Biochemist: The target is a VapC family toxin from a Deinococcus type II toxin-antitoxin system: MIVLDASALLTYFFGEPGADQVEKRLPGSVMHTVNYAEVLSKLAERGLAPKAAEHQLEQAGLSQVIRIDAGTSADALAVARLRPLTRAAGLSLGDRYCLALADRLGVAAATTDRSWGTLDLGIPVEVLR

The starting binder is a nanobody: QVQLQESGGGLVQPGGSLRLSCAASGSTVSRSAVGWYRQAPGKQREPVAISLPGGFILYAEPVKGRFTISRDNAQNKVYLQMNSLKPEDTAVYYCWLYDSSSKRESWGQGTQVTVSS

Backbone model:
């Protein structure tokens, strides 16, 4: 089980470098609802209505391979704690929610963003590239 | 340089069908996100259908069930089968491709579809 950030799922959707590695990790993966909102937001920027996009992705089987975690209030505290540790690397609020979820579940966070590979957070990180 | 060339547009009666074709060069359709957008006079360009390389296909609500996007990877082509056409489908239709290696999108010149009796 692995936690995906938004970059990983978007890389898979758009066939960018790393897409094959992401594909191998999709079954049984988890994504924070905040990171899922980032994915739907990127599709919305291309003109795809978010409700229609979500429905069609579910019909194509996305929910059978990825679980969306609704999050908890404790995630907000974990996200705040991560800010000084990740600020220099430029990780967004959404990136920190991904890391917070990985920590809460006791599993690795997966990303296609190489900057995560330089972090020493006590949270396992897989850079899929 | 990625180039996209649409064909198959024309005049058709309501309830009729058309098949649009898009020939791509300079990029590999099989590894790209591809799609069709349309623009009616006085309106913004809107998505019609997008096919993602991971096997996900996304349709705009007004065309779902009537239009089908498909790929021919061997010929490096993208198609849009348009059935049960309505006057509101009248627009210029553009082929779209997102090249995964360059992270750049490309557009065709457009082909006119007119649905009128």

How does it sit on the toxin?

Structural biologist: All structures and outcomes here are computed predictions, not measurements. Numbering is sequential along each chain, with no antibody scheme.

The binder's CDR2 covers a hydrophobic patch that includes target F13, F14, L48, L57 and L62. CDR3 meets the target loop at G15 and E16, and reaches target R46 through W96 and E105. Framework residues contribute too, such as P47 against target G47 and L48. Each mutant is compared with the template, meaning the best design so far.

Biochemist: Does L52I make the binder stick better?

Structural biologist: No, predicted binding is far worse. Binder L52, in CDR2, rests on target F13 and F14. The mutant cannot be placed reliably, so its contacts are unknown. Isoleucine branches closer to the backbone and may fit those rings poorly.

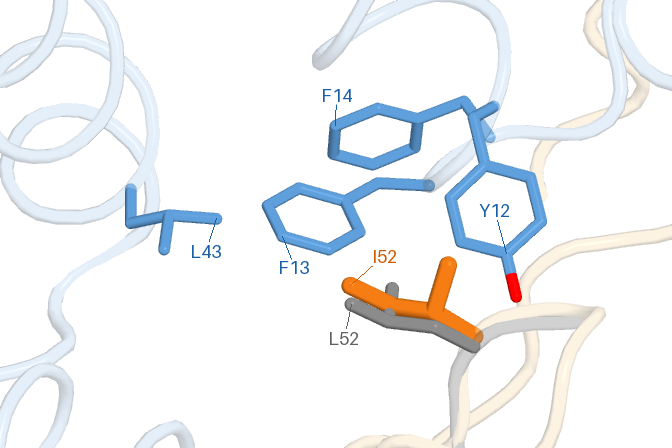
L52I laid onto the template's pose, with the old side chain gray, the new one orange, and target Y12, F13, F14 and L43 blue. Dashes in these pictures mark polar contacts in a single prediction; some don't hold up in repeat predictions, and the text doesn't count them.

Biochemist: Would S100R disrupt binding?

Structural biologist: Yes, it is predicted to disrupt it severely. Binder S100, in CDR3, lies against target G15 and E16 and hydrogen-bonds to the G15 backbone. No trustworthy arrangement emerges with arginine, which may be too bulky so close to that loop.

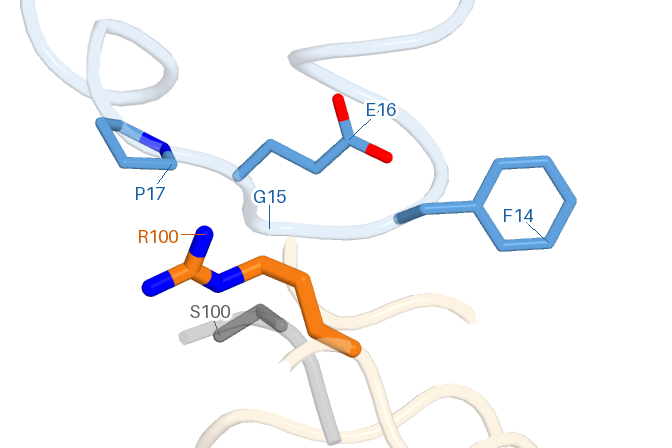
S100R beside target F14, G15, E16 and P17.

Biochemist: Does S100G raise, lower or preserve binding?

Structural biologist: It raises predicted binding greatly, and this mutant becomes the template. Glycine gives up serine's hydrogen bond and only grazes the target from F14 to P17. I infer that removing the side chain relieves crowding, or frees the backbone, enough to outweigh that bond.

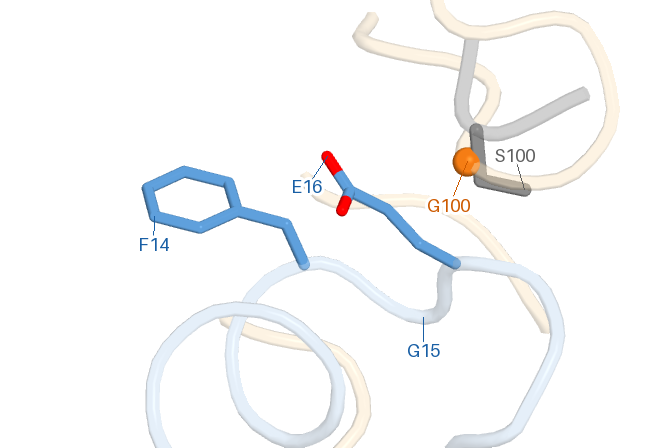
S100G beside target F14, G15 and E16.

Biochemist: Does F56Y impair binding?

Structural biologist: No, modelled binding improves, and the edit is kept. Binder F56, in CDR2, sits among target F13, L57, A60 and L62. Tyrosine retains those partners and adds target Y12. It offers the same ring to the hydrophobic patch, and its hydroxyl may extend the fit at the edge.

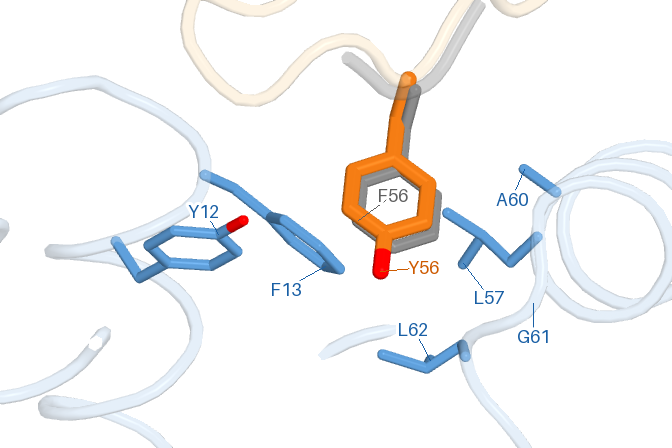
F56Y with target Y12, F13, L57, A60 and L62.

Biochemist: Is G100S an improvement or a regression from this template?

Structural biologist: A large predicted regression, so glycine stays. Serine regains its hydrogen bond to target G15 and its packing on G15 and E16, but binder P53 loses contact with target F13. A local gain in CDR3 may therefore cost a good fit elsewhere.

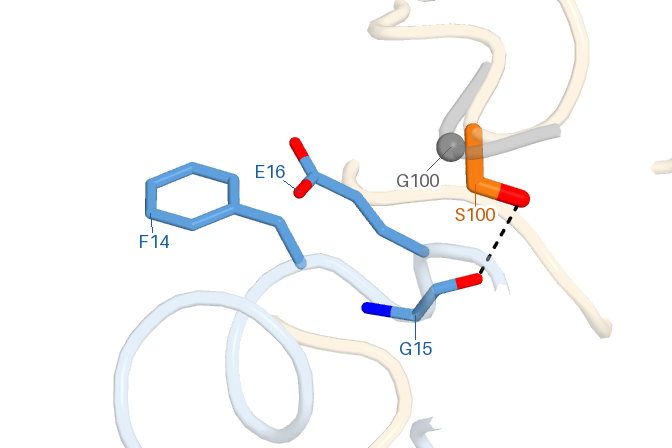
G100S beside target F14, G15 and E16.

Biochemist: Does K103D make the binder hold on better?

Structural biologist: No, computed binding is much weaker. Binder K103, in CDR3, touches target E16, though it also lies near the positive target R129. Aspartate puts a negative charge beside E16, and the salt bridge from binder E105 to target R46 disappears. Repulsion plausibly unsettles this stretch of CDR3.

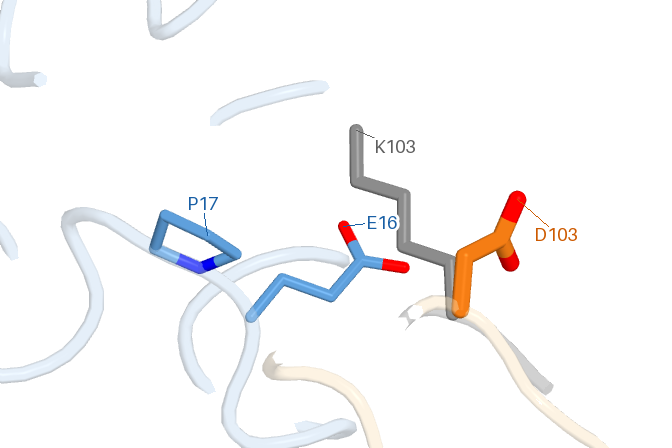
K103D near target E16 and P17.

Biochemist: Would P53L disrupt binding?

Structural biologist: No, it enhances predicted binding and joins the template. Binder P53, in CDR2, contacts target F13 and F14. Leucine contacts F13 and G15 and forms a backbone-to-backbone hydrogen bond with F13. Proline lacks an amide hydrogen, so replacing it may be what permits that bond. Meanwhile, binder L58 gains contact with target A53, and binder Y56 loses target Y12.

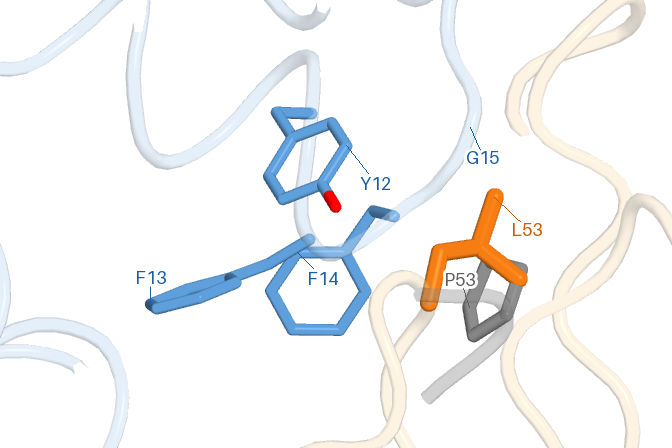
P53L with target Y12, F13, F14 and G15.

Biochemist: Tell me whether K103R raises, lowers or preserves binding.

Structural biologist: It preserves it in the prediction, and the template keeps lysine. Arginine still lies against target E16 and adds a salt bridge to it, but also comes near target R129. The attraction and repulsion may cancel. Either positive residue suits this spot far better than aspartate seems to.

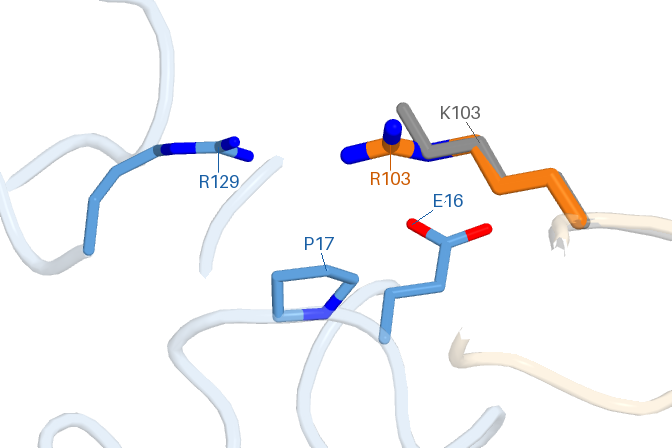
K103R with target E16, P17 and R129.

Biochemist: Does L52A impair binding?

Structural biologist: Yes, predicted binding is impaired. Leucine spans target F13 and F14, whereas alanine reaches only F13. Binder W96 picks up a contact with F14, apparently without making up the loss. Taken with the isoleucine mutant, this suggests that both the reach and the shape of leucine matter.

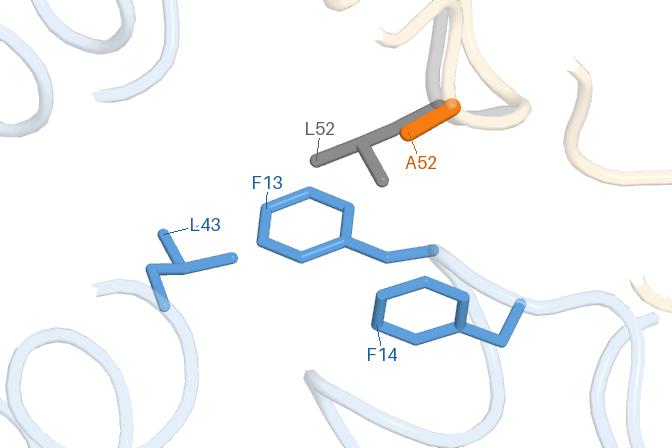
L52A with target F13, F14 and L43.

Biochemist: Is I57Y an improvement or a regression?

Structural biologist: Neither; it is predicted to perform on par, and isoleucine stays. This CDR2 position only brushes target Q56 with either residue, so the larger ring seems to have little to engage.

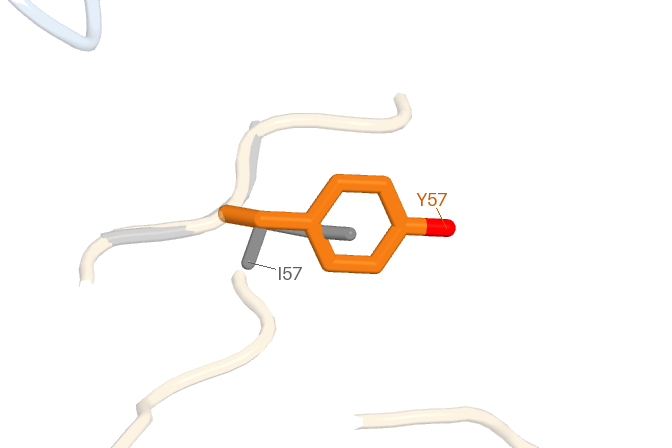
I57Y, with no target residue close enough to be drawn.

Biochemist: Does Y56L make the binder stick better?

Structural biologist: No, it is expected to bind far worse. Leucine keeps target F13 and L57 and touches target Q56, but gives up tyrosine's contacts with A60 and L62. Binder L53, L58 and K64 also lose their packing on target G15, L57 and Q56, respectively. Hydrophobicity alone looks insufficient; a broad ring may brace the surrounding interface.

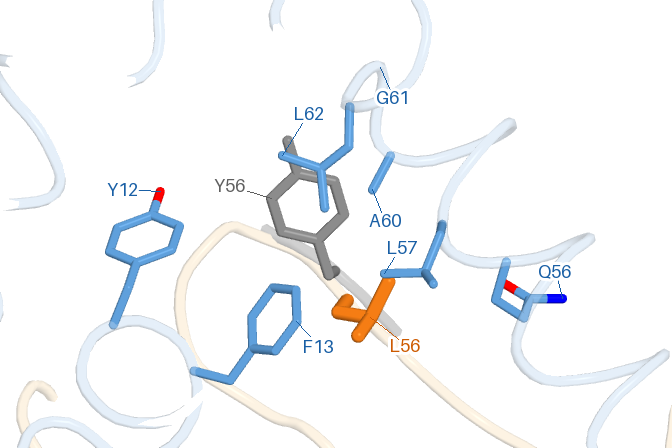
Y56L with target F13, Q56, L57, A60 and L62.

Biochemist: Would Y56G disrupt binding?

Structural biologist: Yes, modelled binding drops sharply. Without the ring, the position loses target F13 and L62 and scarcely reaches target L57 and A60. Binder L53 again parts from target G15, and binder K64 from target Q56. That supports the need for an aromatic side chain to fill this patch.

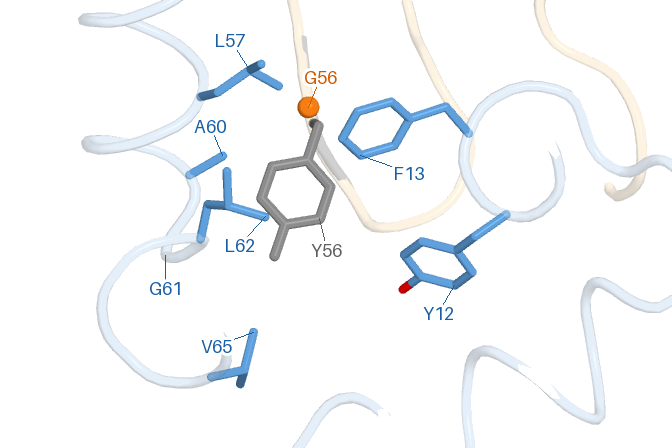
Y56G with target F13, L57, A60, L62 and V65.

Biochemist: Does Y98R raise, lower or preserve binding?

Structural biologist: It preserves computed binding, so tyrosine stays. Binder Y98, in CDR3, lies on target F14 and E16 and hydrogen-bonds to E16. Arginine keeps the F14 contact and forms a salt bridge with E16, so each seems able to serve both the ring and the acid. Contacts also appear elsewhere, including binder I50 with target R46 and a hydrogen bond from binder K64 to target Q59, without a net benefit.

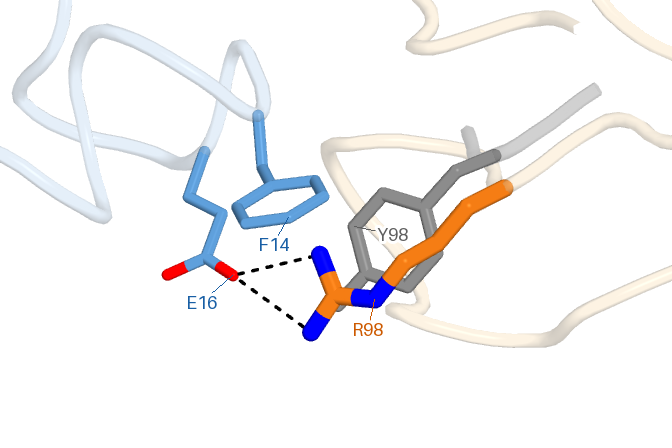
Y98R with target F14 and E16.

Biochemist: Does Y59R impair binding?

Structural biologist: No, predicted binding is left intact, and the template is unchanged. This CDR2 residue hydrogen-bonds to target Q56 through its own backbone, which arginine does too. That probably explains the tolerance, even though binder K64 loses its contact with Q56.

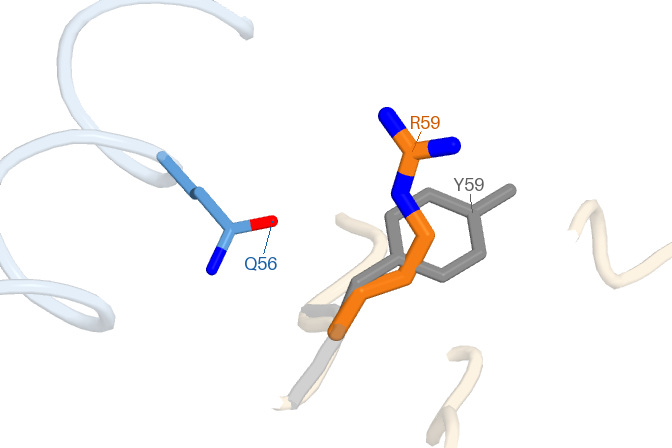
Y59R beside target Q56.

Biochemist: Is L53Q an improvement or a regression?

Structural biologist: Neither; the prediction puts it level with the template, which keeps leucine. Glutamine loses the contact with target G15 but retains both the packing and the backbone hydrogen bond with target F13. Since a polar side chain does as well, the earlier gain over proline probably owes more to the backbone than to leucine's hydrophobicity.

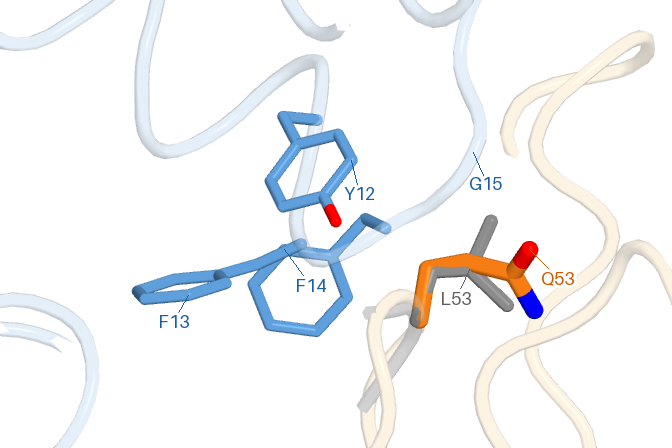
L53Q with target Y12, F13, F14 and G15.

Biochemist: Does G100L give the binder a better grip?

Structural biologist: No, predicted binding is far poorer. Leucine presses against target G15 and E16, which glycine only skims. Binder Y37 gains a hydrogen bond to the backbone of target R46, but binder W96 loses R46 and binder K103 loses E16. As with serine, a side chain here seems to push other contacts out of place.

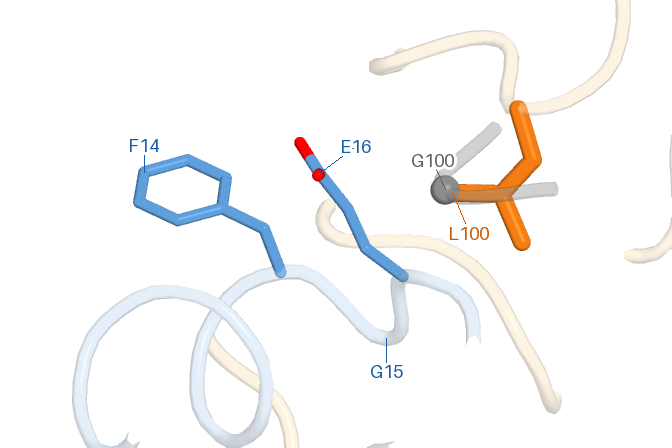
G100L beside target F14, G15 and E16.

Biochemist: Would S101G disrupt binding?

Structural biologist: No, modelled binding looks undisturbed, and the edit is not carried forward. Serine and glycine at this CDR3 position both make only glancing contact with target G15 and P17. The benefit of glycine at position 100 does not extend to its neighbour.

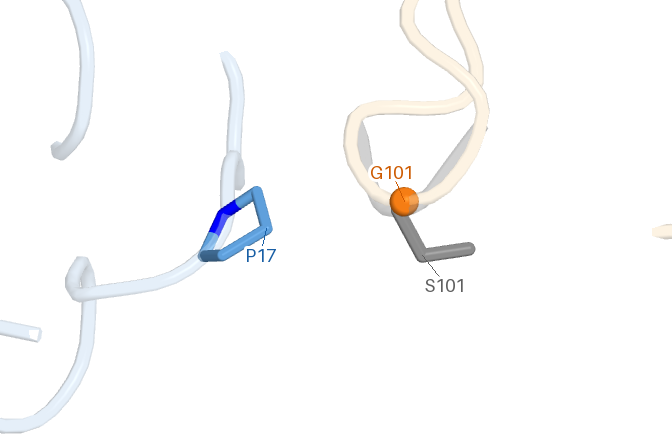
S101G near target P17.

Biochemist: Which design is best overall?

Structural biologist: The one carrying S100G, F56Y and P53L. It is predicted to bind far better than the starting design, and its interface is modelled with confidence. Its sequence is: QVQLQESGGGLVQPGGSLRLSCAASGSTVSRSAVGWYRQAPGKQREPVAISLLGGYILYAEPVKGRFTISRDNAQNKVYLQMNSLKPEDTAVYYCWLYDGSSKRESWGQGTQVTVSS

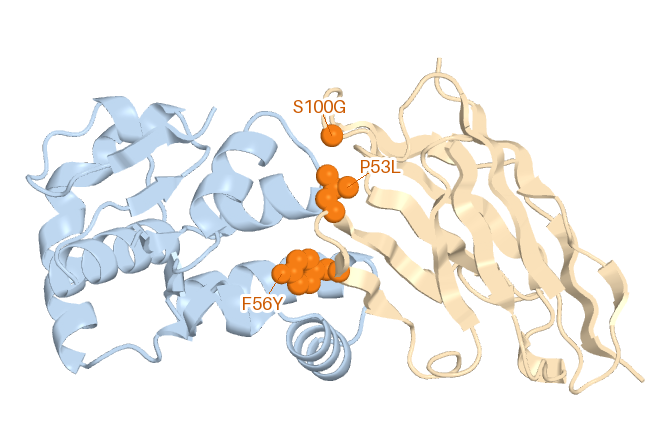
The final complex, with the target pale blue, the binder pale orange and the side chains that differ from the start as orange spheres.

Biochemist: What does this target want from a binder?

Structural biologist: The predictions favor a CDR2 closely fitted to the hydrophobic patch. That means an aromatic ring at binder position 56, preferably tyrosine, against target F13, L57, A60 and L62, and leucine at binder position 52 across target F13 and F14. Position 53 does best with a residue whose backbone can hydrogen-bond to target F13, as leucine and glutamine both do.

In CDR3, they favor glycine at 100, a positive side chain at 103 near target E16, and tyrosine or arginine at 98 to engage target F14 and E16 together. Binder W96 and E105 contact target R46, and binder L58 lies on the hydrophobic patch, though no mutant tests those positions directly. Binder positions 57, 59 and 101 each tolerate the one substitution tried.

The predictions argue against a side chain at 100, a negative charge at 103, proline at 53, a shorter or beta-branched residue at 52, and losing the ring at 56.